The surface this nanobody covers on the bacterial UPF0102 protein Aeqsu_1149 takes in one face of a helix, the edge of a neighbouring strand and the loops nearby. It mixes exposed hydrophobic side chains with charges of both signs. Every structure here is computed, so read each effect on binding as a prediction rather than a measurement.

Target sequence: MASHNELGKIGEEIAAQYLLKNGYKILRRNFYFDKAEIDIIAQKEENTIVIVEVKTRNSDFFGDPQSFVTPAKIKNLVKAANEYIISNELDVEVRFDIIAILKNQKVEKLEHLENAFYHF

Starting nanobody: EVQLVESGGGLVQPGGSLTLSCAASGSGVEILDPAWYRQAPGKKRELVAGIDWDRSTQYMDSVKGRFTISRDNAKNSVYLQMNSLRAEDTAVYYCAAFVLLDNGYFKGYWGQGTLVTVSS

Residues are numbered sequentially along each chain, not by an antibody scheme. All mutations are in the nanobody, and each mutant is compared with the parent sequence, the best design up to that point. Only improvements are carried forward.

K107I, in CDR3, makes the modelled interaction far weaker. Lys107 forms a salt bridge with the target's Asp91, whereas the isoleucine mutant has no reliable binding pose. A branched hydrocarbon cannot pair with a carboxylate, which probably explains the loss.

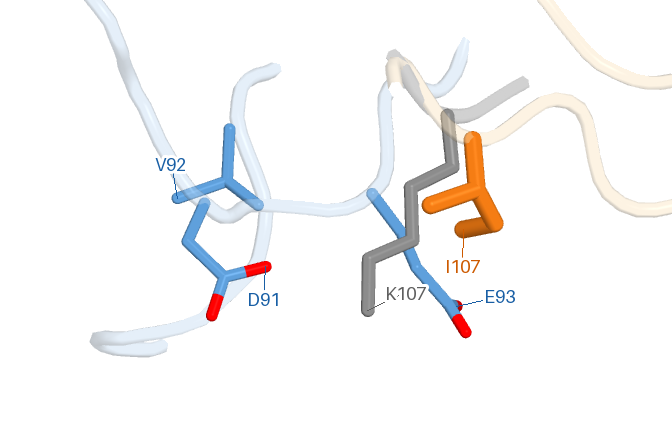
K107I overlaid on the parent's pose near target Asp91, Val92 and Glu93, with the old side chain gray, the new one orange and target residues blue. Here and below, any dashes link polar atoms that lie close in one sampled model; the description keeps to bonds found in a majority of the models.

F98Q and Y105K, both in CDR3, give a mutant predicted to bind worse. In the parent, Phe98 rests on the target's Val78, Ala81, Asn82 and Val94, while Tyr105 lies across its Thr48, Glu93, Arg95 and Asn115. With both rings replaced by flexible polar chains, the nanobody's placement becomes uncertain. Lost packing is a plausible cause, though neither mutation can be blamed individually.

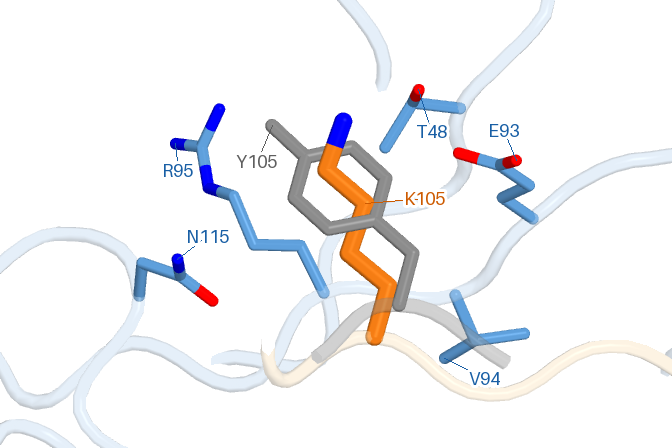
Y105K beside target Thr48, Glu93, Val94, Arg95 and Asn115.

With D52Q in CDR2 and N103L in CDR3, predicted binding is far worse. Asp52 only grazes the target's Lys79, and Asn103 has a backbone hydrogen bond to target Asn115. The mutant lacks a dependable pose. Removing a negative charge near a lysine could hurt, as could making a polar loop position greasy, but the two effects cannot be separated.

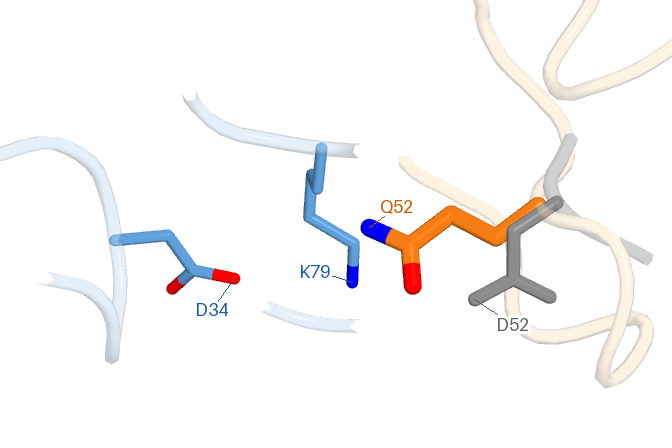
D52Q overlaid on the parent's pose, with target Asp34 and Lys79.

The CDR3 mutation L101Y greatly weakens the modelled interaction. Leucine sits against the target's Glu93, and with tyrosine no clear arrangement of the complex emerges. A rigid ring may fit poorly here, although that one contact does little to explain so large a drop.

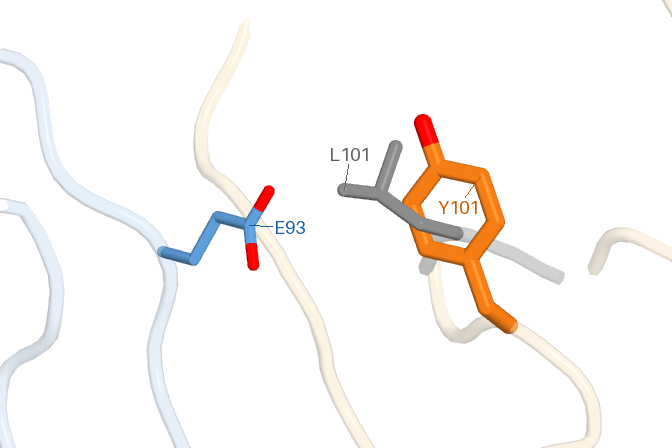
L101Y next to target Glu93.

K107F is predicted to bind far worse. Phenylalanine cannot keep the salt bridge to target Asp91, and the pose is again unresolved. Two differently shaped hydrophobic replacements now fare alike, which points to the lysine's charge as the useful feature.

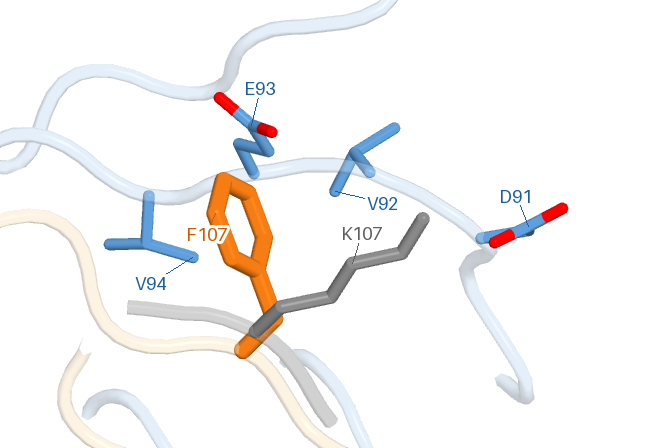
K107F overlaid on the parent's pose, along target Asp91 to Val94.

W53F, in CDR2, leaves predicted binding about the same. Tryptophan leans on Lys75 and Val78 of the target helix, while the smaller phenylalanine keeps only Lys75. Reaching Val78 from this position seems dispensable in this background. The parent sequence retains Trp53.

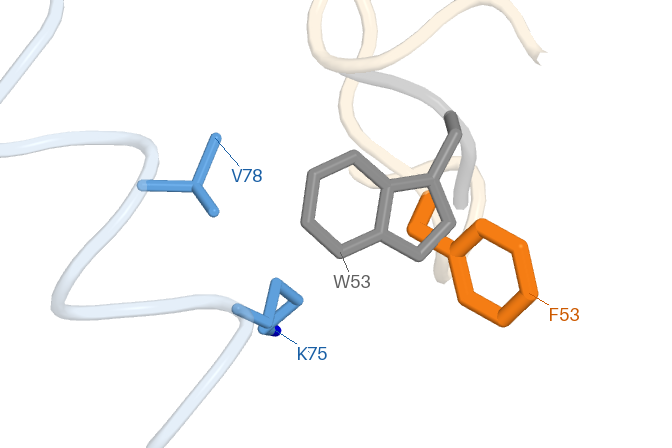
W53F against target Lys75 and Val78.

After F106K, in CDR3, the modelled interaction gets much weaker. Phe106 nestles against the target's Val78 and Phe96, and its backbone hydrogen-bonds to the backbone of target Val94. The lysine mutant cannot be placed with confidence. Burying a charge among nonpolar side chains means stripping away its water, a likely cost on top of losing the ring.

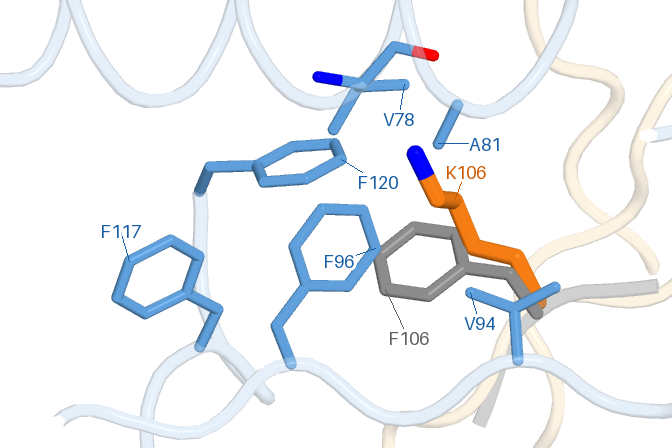
F106K overlaid on the parent's pose, among target Val78, Val94, Phe96 and Phe120.

D52E is predicted to bind worse. Aspartate makes only marginal contact with target Lys79, yet the glutamate mutant has no trustworthy pose. Since the charge is unchanged, the extra methylene may put the carboxylate in a less suitable place, but the contacts do not settle this.

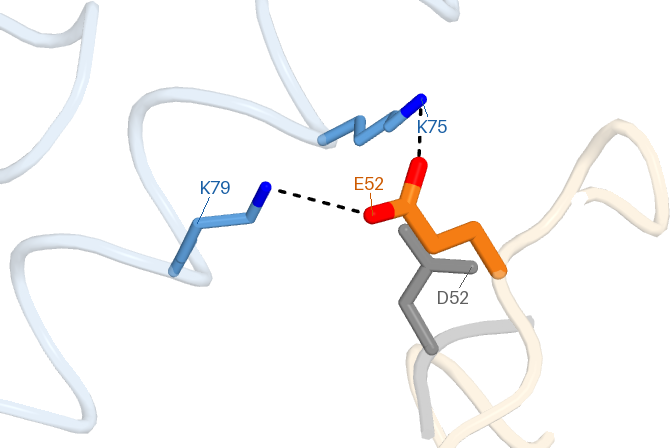
D52E near target Lys75 and Lys79.

With L101E, the modelled interaction gets far weaker. An acid replaces the leucine that rested on target Glu93, and the complex has no well-defined arrangement. Repulsion between the two carboxylates is a reasonable inference, although the earlier tyrosine result suggests that shape matters here too.

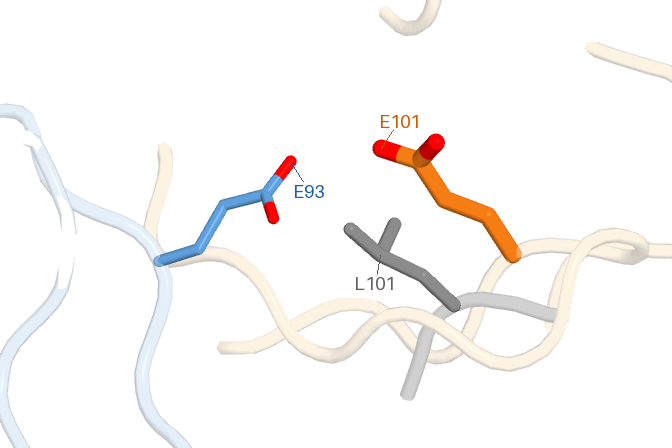
L101E overlaid on the parent's pose, beside target Glu93.

D33I, in CDR1, makes the modelled interaction far stronger. Aspartate merely brushes Val78, Lys79 and Asn82 on the target helix, whereas isoleucine packs against all three. A nearby lysine might suggest that an acid belongs here, but lysine also has a long hydrocarbon stem. Together with the valine, that stem appears to offer a good seat for an aliphatic side chain. This mutant becomes the parent sequence.

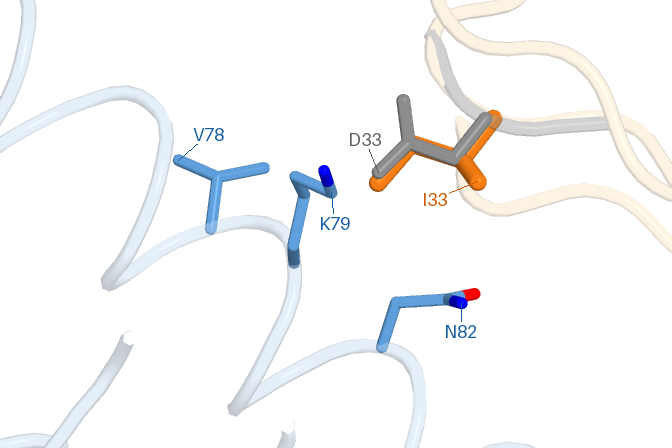
D33I against target Val78, Lys79 and Asn82.

E30R, also in CDR1, is predicted to bind better. Glutamate has no lasting contact with the target, but arginine lies against target Phe120 and hydrogen-bonds to its backbone. Phe120 ends the target chain, so a positive charge may suit the neighbourhood of its terminal carboxylate. Elsewhere, the nanobody's Asn103 trades its bond to target Asn115 for one to Glu93, and Phe106 loses touch with target Val78. Arg30 joins Ile33 in the parent sequence.

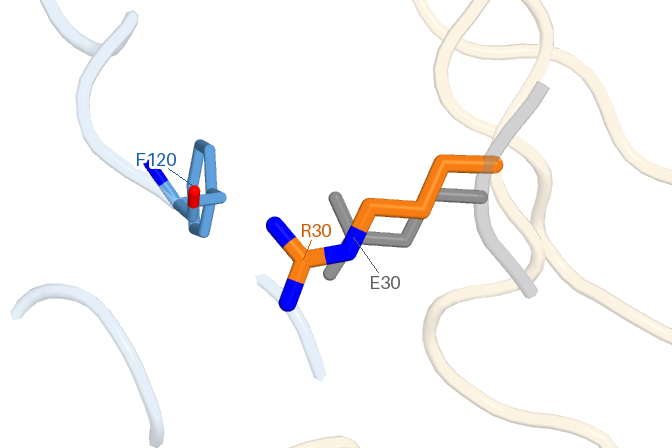
E30R beside target Phe120.

R30N and I33Y together leave the modelled interaction much weaker. Asparagine keeps neither of arginine's contacts with target Phe120, while tyrosine holds on to target Lys79 and Asn82 but misses Val78. Framework contacts go too, including the salt bridge from Arg45 to target Glu89. The shorter reach at 30 and the bulkier ring at 33 could each contribute.

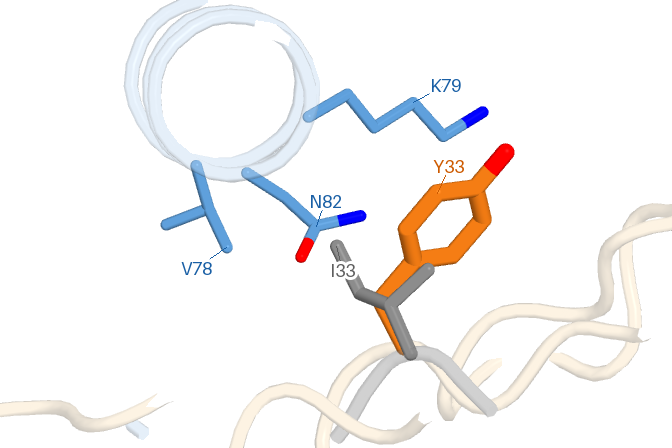
I33Y near target Val78, Lys79 and Asn82.

The CDR3 pair Y105T and G108D is predicted to bind far worse. Tyr105 spans the target's Thr48, Glu93, Val94, Arg95 and Asn115, and Gly108 just skims its Ile85, Ile86 and Leu90. The mutant's pose is uncertain. Threonine probably covers too little surface, and aspartate adds a charge beside nonpolar residues, but their shares of the loss are unknown.

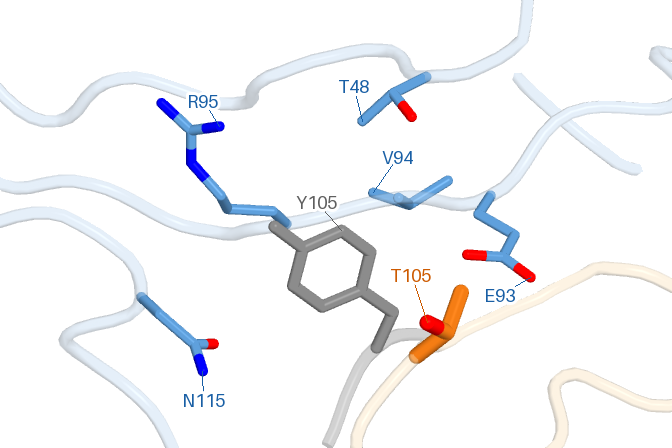
Y105T overlaid on the parent's pose, with target Thr48, Glu93, Arg95 and Asn115.

S56D, in CDR2, leaves the modelled interaction essentially unchanged. Serine hardly reaches target Lys75, whereas aspartate forms a salt bridge with it, and the nanobody's Asp54 settles against the same lysine. An exposed ion pair may gain little over what both charges already get from water. Ser56 stays.

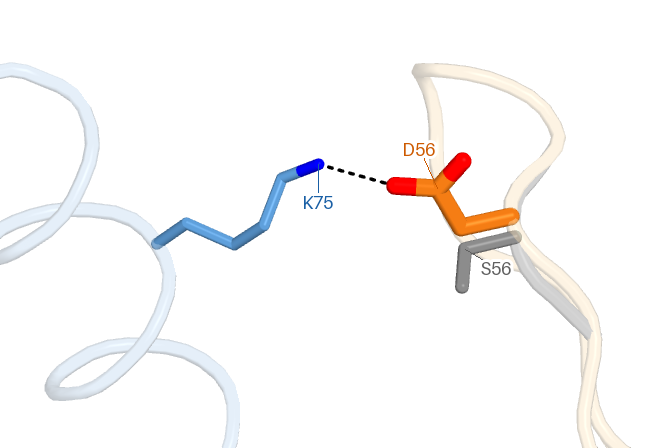
S56D next to target Lys75.

Predicted binding is far worse with I33T. Threonine hydrogen-bonds to target Asn82 but gives up isoleucine's packing on the helix. Among other shifts, the nanobody's Arg30 loses its bond to target Phe120, and Tyr37 leaves target Ile86. Both side chains branch at the beta carbon, so isoleucine's larger nonpolar surface is probably what counts.

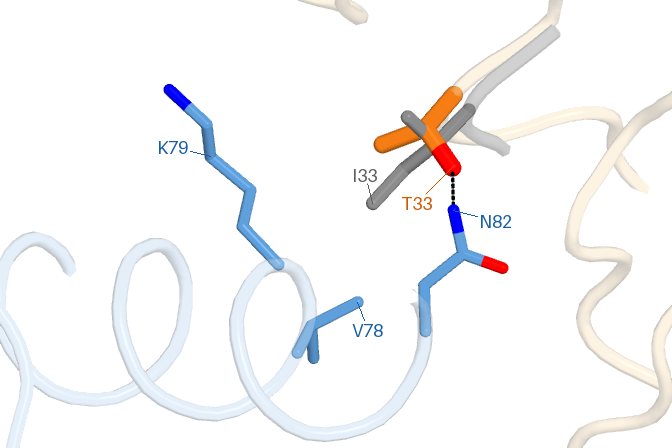
I33T with target Val78, Lys79 and Asn82.

Combining I33D with W53Y sharply weakens the modelled interaction. Aspartate scarcely meets target Val78 and Lys79. Tyrosine only grazes target Lys75, where tryptophan covered Lys75, Val78 and Phe120. The nanobody's Arg30 and Leu100 also lose hold of Phe120. Undoing D33I could explain much of this, so tyrosine's own effect remains unclear.

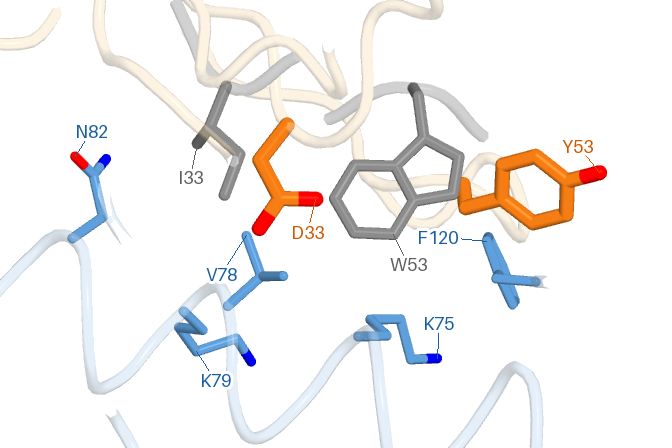
I33D and W53Y with target Lys75, Val78, Lys79, Asn82 and Phe120.

The F106H mutant is predicted to bind worse. Histidine preserves the backbone hydrogen bond to target Val94 and the contact with Phe96, but not phenylalanine's packing against Val94 and Phe120. The nanobody's Arg30 also loses its hydrogen bond. As with lysine, polarity seems ill suited to this hydrophobic patch.

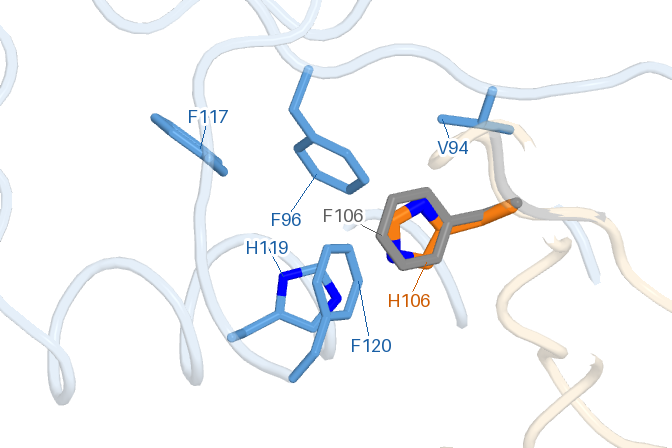
F106H among target Val94, Phe96, Phe117 and Phe120.

With V29F in CDR1 and L101R in CDR3, the modelled interaction gets stronger. Neither residue at 29 touches the target consistently, while arginine turns leucine's contact with target Glu93 into a salt bridge. A flexible, positive chain could suit a site where glutamate and tyrosine fared poorly, though neither mutation is tested alone. Other contacts shift: the nanobody's Phe106 regains target Val78 and Asn103 regains Asn115, while Arg30 keeps only its hydrogen bond to Phe120. Both mutations are kept.

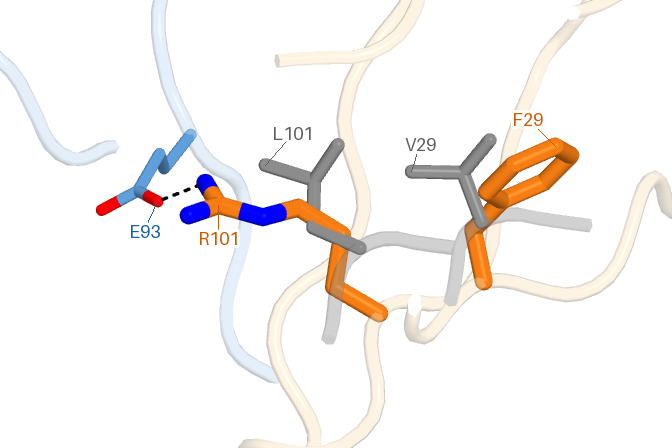
L101R and V29F, with target Glu93.

The best design overall carries V29F, E30R, D33I and L101R. It is predicted to bind far better than the start, with a confidently modelled interface.

Final nanobody: EVQLVESGGGLVQPGGSLTLSCAASGSGFRILIPAWYRQAPGKKRELVAGIDWDRSTQYMDSVKGRFTISRDNAKNSVYLQMNSLRAEDTAVYYCAAFVLRDNGYFKGYWGQGTLVTVSS

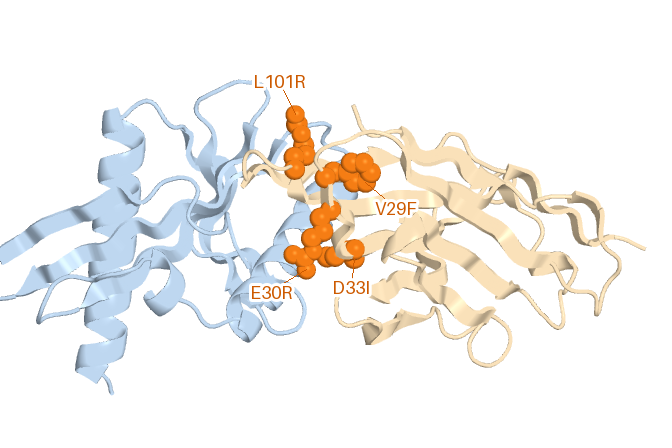
The final complex, with the target pale blue, the nanobody pale orange and side chains that differ from the start as orange spheres.

Against this target, the predictions favor a hydrophobic core with complementary charges around it. On the nanobody, that means isoleucine at 33 against the target helix and phenylalanine at 106 beside the strand edge, probably supported by the rings at 98 and 105. Position 53 accepts tryptophan or, in the starting background, phenylalanine. Around this core, they favor Lys107 facing target Asp91, Arg30 at the target's C-terminus, Asp52 near its Lys75 and Lys79, and probably Arg101 opposite its Glu93. They argue against polar side chains at 33 and 106, hydrophobic ones at 107, a longer acid at 52, and glutamate or tyrosine at 101.